# Redesigning a minibinder for a tail assembly chaperone

The target is a tail assembly chaperone E/41/14-like protein from Hyphomicrobiales, possibly a single domain of it. The binding site is mostly helical, mixing hydrophobic and charged side chains, with loops contributing too.

Target sequence: MLWKTQAHPLKHPITIGDKTYAAVMLREPDADALEAIDDLGMKEGERARIGQLKGLLCALADVPGEVIGKLHRDDFIALQEIAIPLLHPSEGSGAV

The starting binder, 82 residues long: SIDEAEREAERIYRRLAKRAGSDNPLVQRLKSFQEAAIKAMRAAEAQGNELIARVLRGLLENFNELIIEAVEEEEAEKKKNQ

Structure prediction before any mutation:
């Protein structure tokens, strides 16, 4: 089955060493990603910590975790916005 | 409960809309995010997907805080430029 993805062009590109990341792509979680997300230990009744949210994005993203750790807040916000439909796709067009 | 998360999101939205204006782009983004996240939480809960519902709640709560901080920084920036 094809996995939904959503690319986000970074408003604030990130350079680590010689490599510049100008976009981050998020993907629907496979079983490994779901296991990693479960391991973050998010609990009902407790506010999620920034580290847990970074870990969530790392599980969905196509970039190394150190890129996620250097995101500008504007890009961190935008990636959270696109993560919602990837975590629970709405009924929009499930007939494919 | 999801109803509690929705009520808290509404309180935060109303506070920021009064403070920064309901036409402020950050306030509008917050409302859109809150609505999408709560809808997804209810759908996940209805399907018995407790993990995803917990994750979505955490995203919602953190997003509320991120927007509050962004609005505060916007206000501080305006004061420095006056």
């Amino acid at each position: 089955m094809l996995w939904k993805t959503q690319a986000h062009p970074l408003k604030h590109p990130i350079t680590i060493g010689d490599k510049t990341y100008a976009a981050v792509m998020l993907r629907e979680p496979d079983a490994d990603a779901l296991e990693a997300i479960d391991d973050l230990g998010m609990k009902e009744g407790e506010r999620a910590r920034i580290g847990q949210l970074k870990g969530l994005l790392c599980a969905l993203a196509d970039v190394p975790g150190e890129v996620i750790g250097k995101l500008h807040r504007d890009d961190f916000i935008a990636l959270q916005e696109i993560a919602i439909p990837l975590l629970h796709p709405s009924e929009g067009s499930g007939a494919v | 409960s999801i109803d509690e998360a929705e009520r808290e999101a509404e309180r935060i939205y109303r506070r920021l809309a009064k403070r920064a204006g309901s036409d402020n782009p950050l306030v509008q983004r917050l409302k859109s995010f809150q609505e999408a996240a709560i809808k997804a939480m209810r759908a996940a809960e209805a399907q018995g997907n407790e993990l995803i519902a917990r994750v979505l709640r955490g995203l919602l709560e953190n997003f509320n805080e991120l927007i509050i901080e962004a609005v505060e920084e916007e206000e501080a920036e305006k004061k420095k430029n006056q």

The binder meets the site with its second and third helices. All structures and binding changes here are computed predictions, and none has been observed in an experiment. Each mutant is built on and compared with the baseline, the best design up to that point.

## Leu51Glu + Glu65Gln

Binder Leu51 rests against the target's Asp38, and binder Glu65 against its Arg47. The predicted call on this pair is reduced binding, so the baseline stays.

Glu51 puts a negative charge beside Asp38, and binder Arg54 loses both its salt bridge to that aspartate and its hydrogen bond to the target's Met42 backbone. Gln65 only grazes Arg47. Repulsion and a weaker pull on the arginine could both contribute.

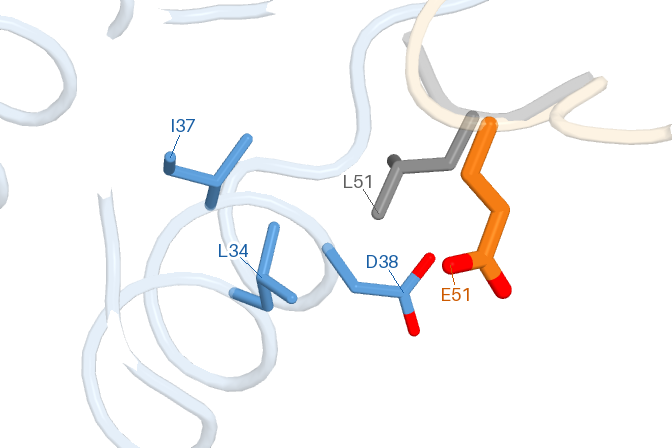
Leu51Glu near target Leu34, Ile37 and Asp38, with the old side chain in gray, the new one in orange and target residues in blue. Dashes in these pictures mark polar contacts in a single prediction; some don't hold up in repeat predictions, and the text doesn't count them.

## Phe33Tyr + Asn62His

Binder Phe33 lies across the target's Gln80, Glu81 and Ile84, while binder Asn62 touches its Leu53. Predicted binding after these substitutions is weaker, and neither is kept.

Tyr33 retains the same neighbors, and His62 adds the target's Ile50. The contacts offer no clear explanation for the drop.

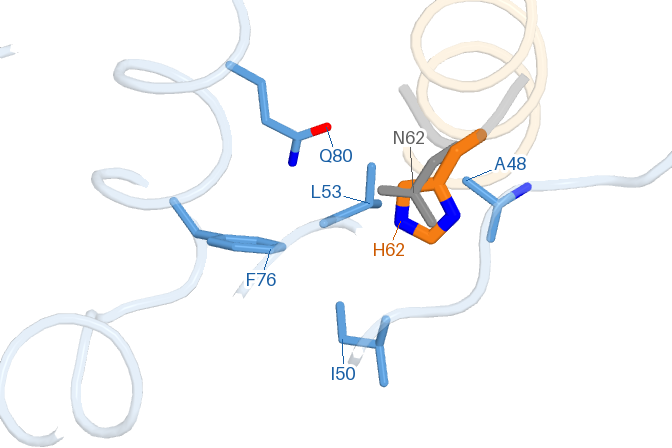
Asn62His with target Ile50, Leu53, Phe76 and Gln80.

## Arg54Ser + Glu69Gln

Binder Arg54 pairs with the target's Asp38, hydrogen-bonds to its Met42 backbone and leans on Lys43 and Glu44. Binder Glu69 skims the target's Arg73. With both replaced, computed binding is about the same as for the baseline, which stands.

Ser54 hardly reaches the loop, and Gln69 still skims Arg73. The arginine's bonds seem to be worth little, perhaps because water competes for them.

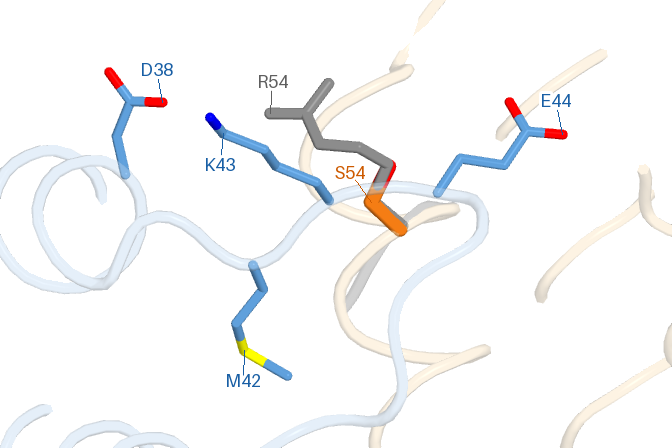
Arg54Ser with target Asp38, Met42, Lys43 and Glu44.

## Val55Ala + Arg57Lys

Binder Val55 sits against the target's Met42 and Leu56, and binder Arg57 brushes its Glu44. The prediction is enhanced binding, making this mutant the new baseline.

Ala55 keeps only the Leu56 contact, Lys57 has no stable partner in this structure, and binder Arg54 lets go of Asp38. A smaller residue at 55 may let the helix settle more comfortably, though the two substitutions cannot be separated.

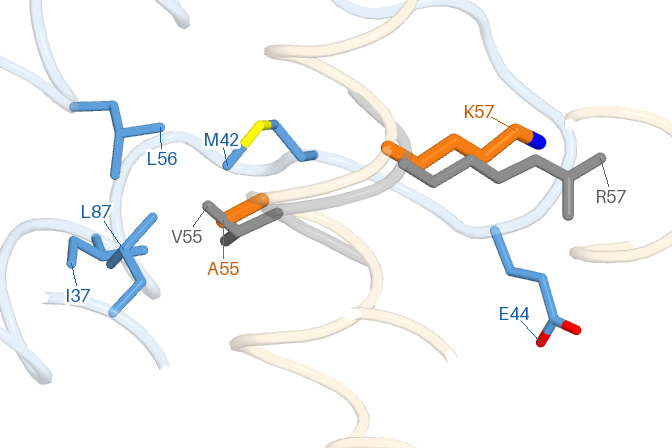
Val55Ala + Arg57Lys with target Ile37, Met42, Glu44, Leu56 and Leu87.

## Phe33Thr + Leu56Ile

Binder Phe33 covers the target's Gln80, Glu81 and Ile84, and binder Leu56 meets its Ile84 and Leu87. Binding after this pair is modelled as stronger, and both are carried forward.

Thr33 touches only Glu81, while Ile56 keeps the leucine's partners. Binder Ala37 and Leu59 now reach Ile84, and binder Phe63 trades side-on contact with Gln80 for a backbone hydrogen bond. Removing the ring at 33 may let neighboring residues close around Ile84.

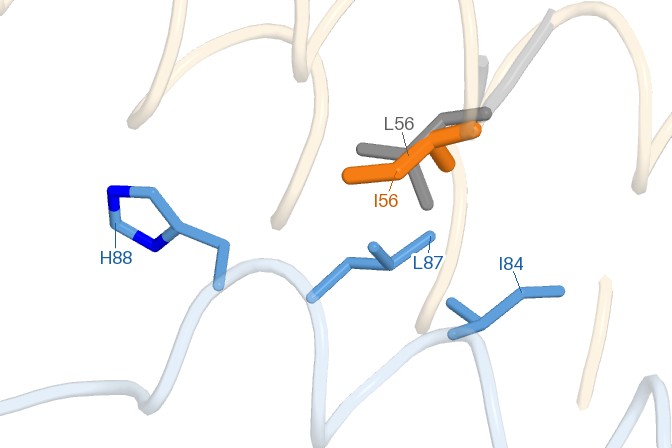
Leu56Ile with target Ile84, Leu87 and His88.

## Gln47Glu + Phe63His

Binder Gln47 hydrogen-bonds to the target's His88. Binder Phe63 contacts its Ile77 and Glu81 and makes the backbone hydrogen bond with Gln80. With these substitutions in place, predicted binding is stronger than for the baseline, and the mutant takes over.

Glu47 keeps the His88 bond and nestles against that residue. His63 lies along Gln80 and Glu81, hydrogen-bonding to the latter. A polar ring plausibly suits these polar neighbors, although Glu47 may share the credit.

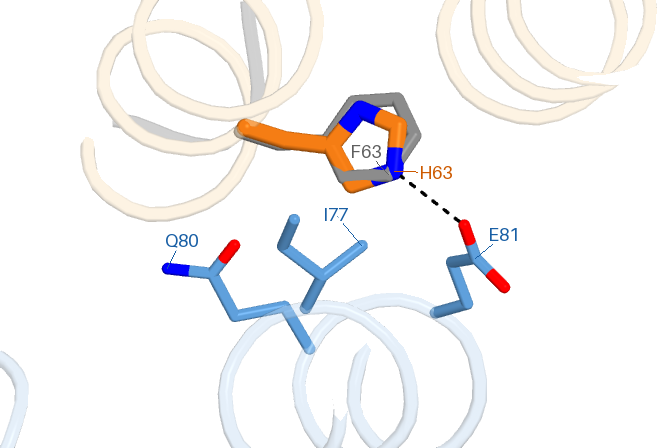
Phe63His with target Ile77, Gln80 and Glu81.

## Glu6Leu + Arg54Leu

Binder Glu6, on the first helix, has no regular target partner. Binder Arg54 still holds the target's Met42 backbone and touches Lys43 and Glu44. The computed call is essentially no change in binding, so the baseline stays.

Leu6 remains off the interface, while Leu54 lies against the same loop without a hydrogen bond. Position 54 again looks tolerant.

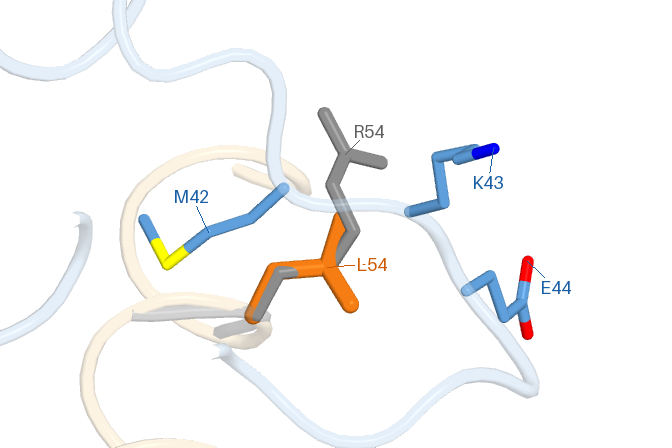
Arg54Leu with target Met42, Lys43 and Glu44.

## Ala40Ser + Ala55Leu

Binder Ala40 just reaches the target's His88, and binder Ala55 touches its Leu56. Expected binding after these substitutions is weaker, and they are dropped.

Ser40 makes fuller contact with His88. Leu55 adds the target's Ile37, Met42 and Leu87, but binder Leu51 loses Ile37. The larger side chain may be crowding its neighbor out.

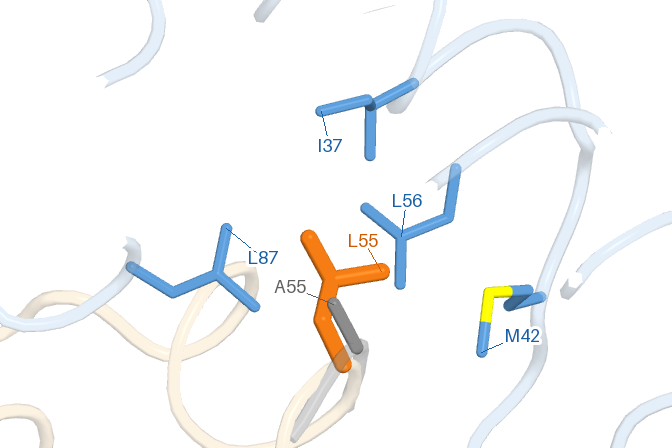
Ala55Leu with target Ile37, Met42, Leu56 and Leu87.

## Ala40Tyr + Ile67Phe

Binder Ala40 has only its light contact with the target's His88, and binder Ile67 rests on its Ile77. With aromatic rings at both positions, modelled binding is weaker than for the baseline, which is retained.

Tyr40 spreads over the target's Ile84, Pro85 and His88, and Phe67 stays on Ile77. Binder His63 slips off the target's Gln80, hinting that the extra bulk shifts the fit.

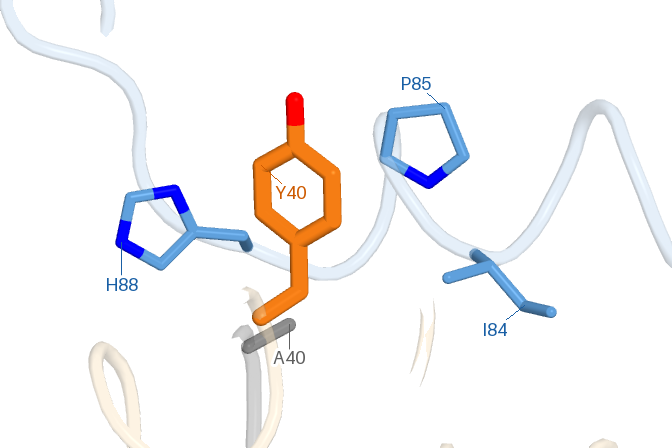
Ala40Tyr with target Ile84, Pro85 and His88.

## Ile12Val + Ala43Gly

Binder Ile12 makes no lasting contact with the target, and binder Ala43 grazes its His88. The prediction is that binding hardly changes, and neither substitution is adopted.

Val12 also stays clear. Gly43 makes a backbone hydrogen bond with His88, which binder Ala44 now touches too. Glycine's tendency to loosen a helix may offset these gains.

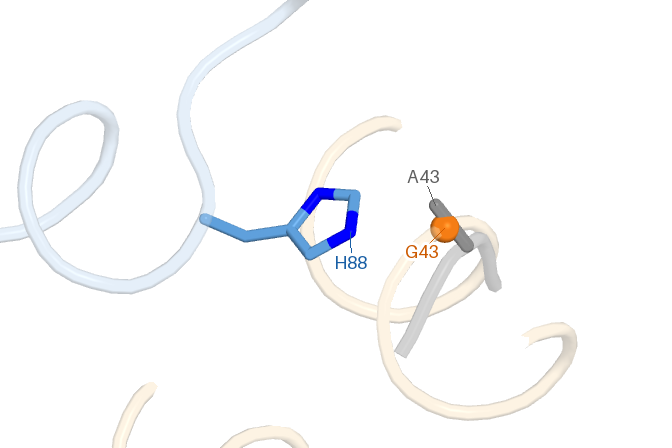
Ala43Gly with target His88.

## Asn62Gln + Glu73Trp

Binder Asn62 touches the target's Leu53 and, in this baseline, hydrogen-bonds to its Gln80. Binder Glu73 forms a salt bridge with the target's Arg73. Predicted binding after this pair is much weaker, so it is discarded.

Gln62 contacts Ile50, Leu53 and Gln80 on the target but lacks the hydrogen bond, and Trp73 scarcely meets the arginine. Binder His63 also leaves Gln80. Losing the polar pairings probably outweighs the added surface.

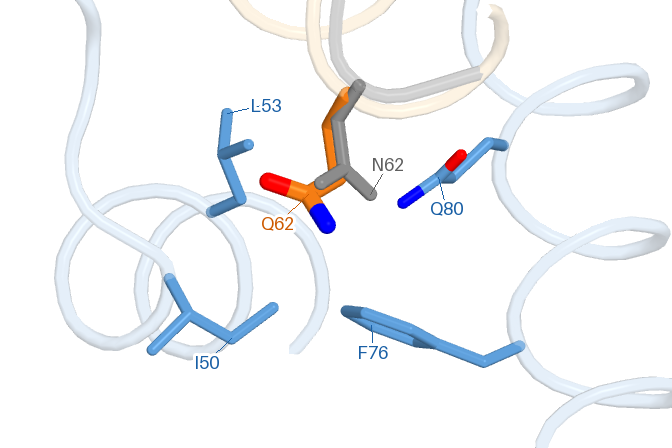
Asn62Gln with target Ile50, Leu53, Phe76 and Gln80.

## Arg29Met + Ile52Leu

Binder Arg29 forms a salt bridge with the target's Glu81, while sitting near the similarly charged Lys11. Binder Ile52 rests on the target's Leu87. With both substitutions in place, computed binding is far weaker than for the baseline, which stays.

Met29 touches Glu81 without a charge to offer, and Leu52 adds the target's Leu34. The lost salt bridge is the likelier cause, though altered branching at 52 could matter.

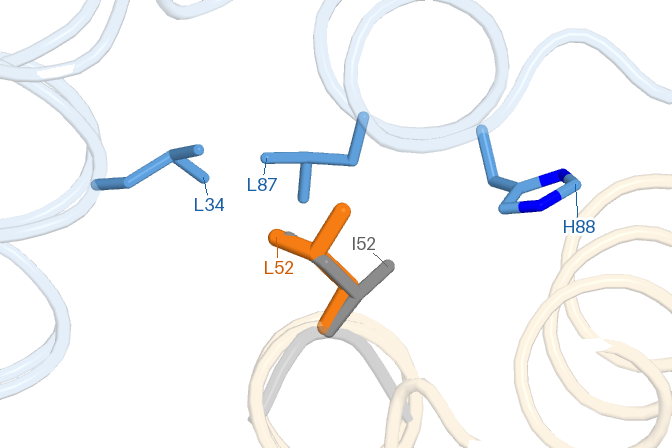
Ile52Leu with target Leu34, Leu87 and His88.

## His63Arg + Leu66Arg

Binder His63 lies along the target's Gln80 and hydrogen-bonds to its Glu81. Binder Leu66 covers the target's Arg73, Phe76 and Ile77. The predicted call is reduced binding, and the pair is set aside.

Arg63 gains a salt bridge to Glu81, but Arg66 brings positive charge among the target's Ile50, Phe76 and Ile77, next to Arg73. That greasy patch probably suits leucine better. Binder Ala55 also loses the target's Leu56.

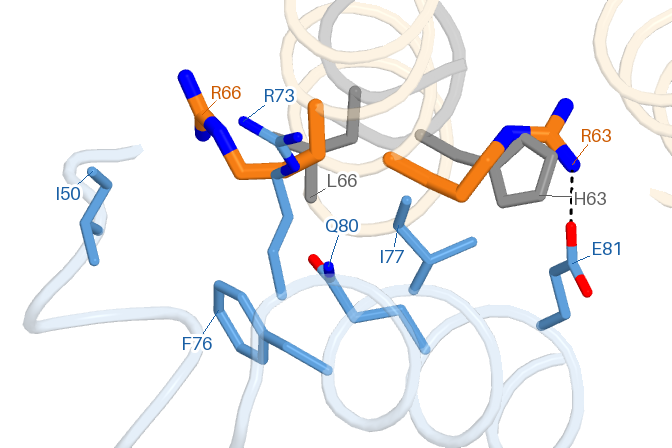
His63Arg + Leu66Arg with target Arg73, Phe76, Ile77, Gln80 and Glu81.

## Ala37Gln + Glu65Ala

Binder Ala37 sits against the target's Ile84, and binder Glu65 now has a salt bridge with its Arg47. Binding after these substitutions is predicted to be much weaker, leaving the baseline unchanged.

Gln37 still touches Ile84, but binder Ile56 and Leu59 lose it, suggesting that the longer side chain wedges them away. Ala65 gives up the salt bridge, so there are two plausible costs.

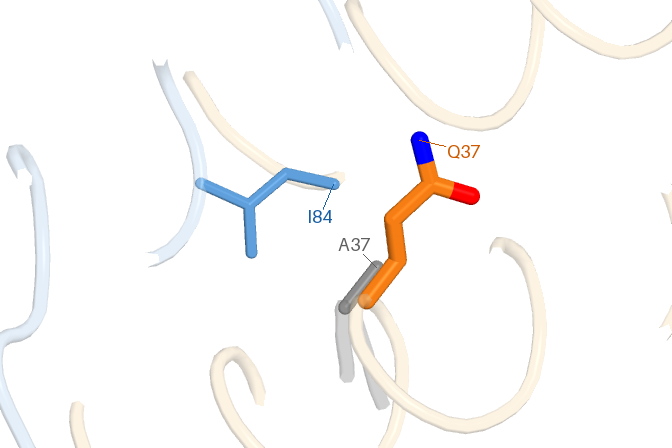
Ala37Gln with target Ile84.

## Gly58Arg + Glu65Gln

Binder Gly58 lightly touches the target's Ala48 and Leu53, and binder Glu65 pairs with its Arg47. With this pair in place, expected binding is weaker than for the baseline, and neither is kept.

Arg58 reaches the target's Met42, Arg47 and Ala48 and hydrogen-bonds to the backbone of Lys43 and Glu46. Gln65 disengages. The new loop contacts apparently fail to repay the lost charge pair, or carry a cost of their own.

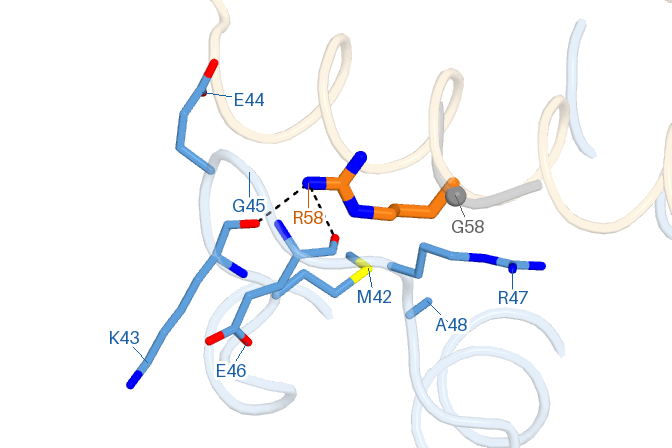
Gly58Arg with the target stretch from Met42 to Ala48.

## Ile52Val + Ala55Lys

Binder Ile52 contacts the target's Leu87, and binder Ala55 its Leu56. The computed call is sharply reduced binding, so the baseline holds.

Val52 keeps Leu87. Lys55 leaves Leu56 for the target's Ile37 and Met42, and binder Leu51 loses Ile37 and Asp38. A long, charged side chain is probably a poor fit in this hydrophobic space.

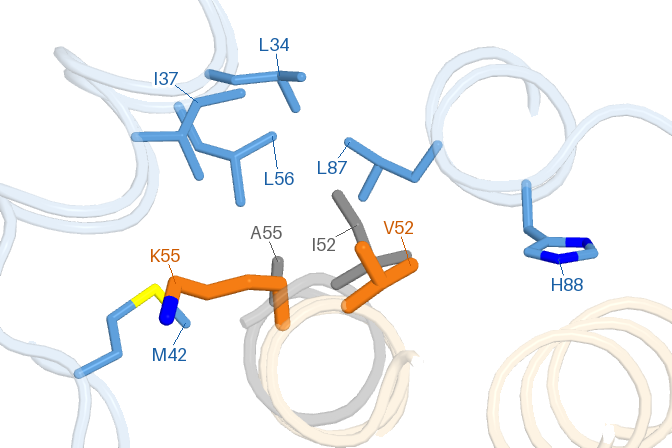
Ile52Val + Ala55Lys with target Ile37, Met42, Leu56 and Leu87.

## Ala55Leu + Asn62Gln

Binder Ala55 touches the target's Leu56, while binder Asn62 meets its Leu53 and hydrogen-bonds to Gln80. Modelled binding after these substitutions is much weaker, and they are not adopted.

Leu55 reaches the target's Ile37, Met42 and Leu87, and binder Leu51 again loses Ile37. Gln62 and binder His63 both come away from Gln80. The drop exceeds that for Ala40Ser + Ala55Leu, suggesting that glutamine at 62 adds its own penalty.

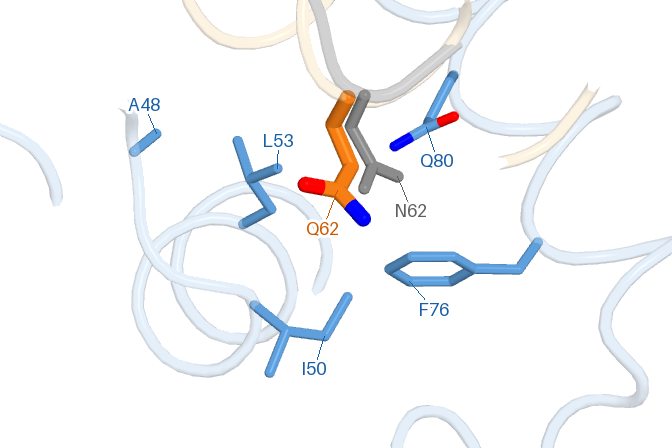
Asn62Gln with target Ile50, Leu53, Phe76 and Gln80.

## Arg29Asn + Arg54His

Binder Arg29 pairs with the target's Glu81, and binder Arg54 holds the loop from Met42 to Glu44. With both replaced, predicted binding is weaker than for the baseline, which stays.

Asn29 offers Glu81 only a neutral hydrogen bond, His54 touches only Glu44, and binder His63 loses the target's Gln80. Since position 54 tolerates serine and leucine, the lost charge at 29 is the stronger suspect.

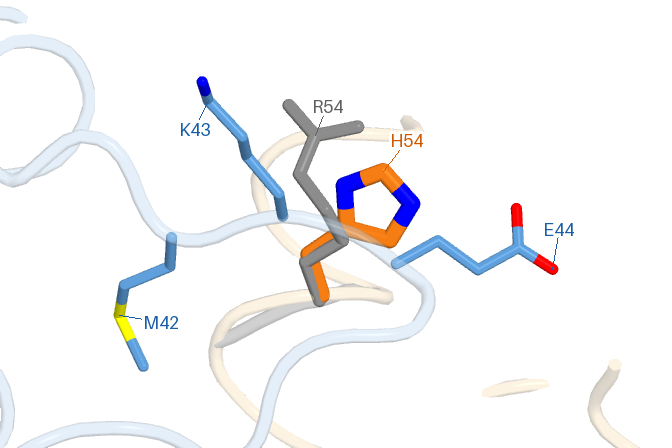
Arg54His with target Met42, Lys43 and Glu44.

## The best design

The best design carries Phe33Thr + Gln47Glu + Val55Ala + Leu56Ile + Arg57Lys + Phe63His. Its predicted binding is far stronger than the starting binder's, and its interface is modelled with confidence.

Its sequence: SIDEAEREAERIYRRLAKRAGSDNPLVQRLKSTQEAAIKAMRAAEAEGNELIARAIKGLLENHNELIIEAVEEEEAEKKKNQ

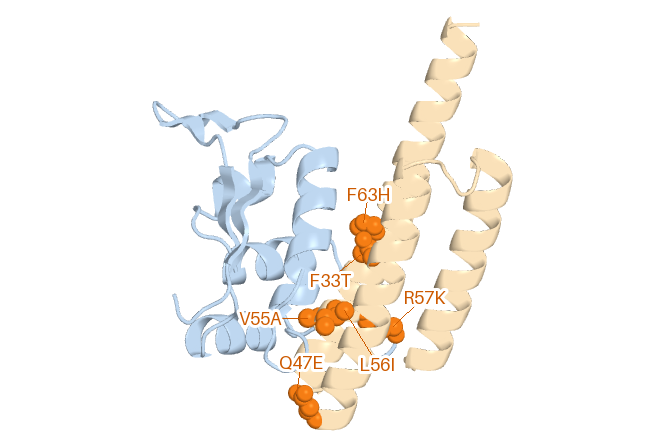
The final complex, with the target in pale blue, the binder in pale orange and the side chains that differ from the start as orange spheres.

## What this target wants

The predictions favor a close hydrophobic fit bordered by matched polar groups, though paired substitutions leave each position's share an inference. Binder Ile52, Ile56 and Leu59 cover the target's Leu56, Ile84 and Leu87, while binder Leu51 meets its Ile37. Binder Leu66 and Ile67 serve the target's Phe76 and Ile77 patch. Small residues are favored alongside: alanine at binder positions 37 and 55, and threonine at 33.

Among polar contacts, the favored designs offer Arg29 and His63 to the target's Glu81, Asn62 to its Gln80 and Glu47 to its His88. Binder Glu65 answers the target's Arg47, and binder Glu69 and Glu73 its Arg73. Binder Lys57 pairs with the target's Glu44 in the final structure, while position 54 appears permissive despite its many neighbors.

The predictions argue against bulk at binder positions 37, 40 and 55, anything longer than asparagine at 62, an acid at 51, a positive charge at 55 or 66, and neutralizing 29, 65 or 73. Here, extra contacts repeatedly fail to improve computed binding when they come with displaced neighbors or a lost salt bridge.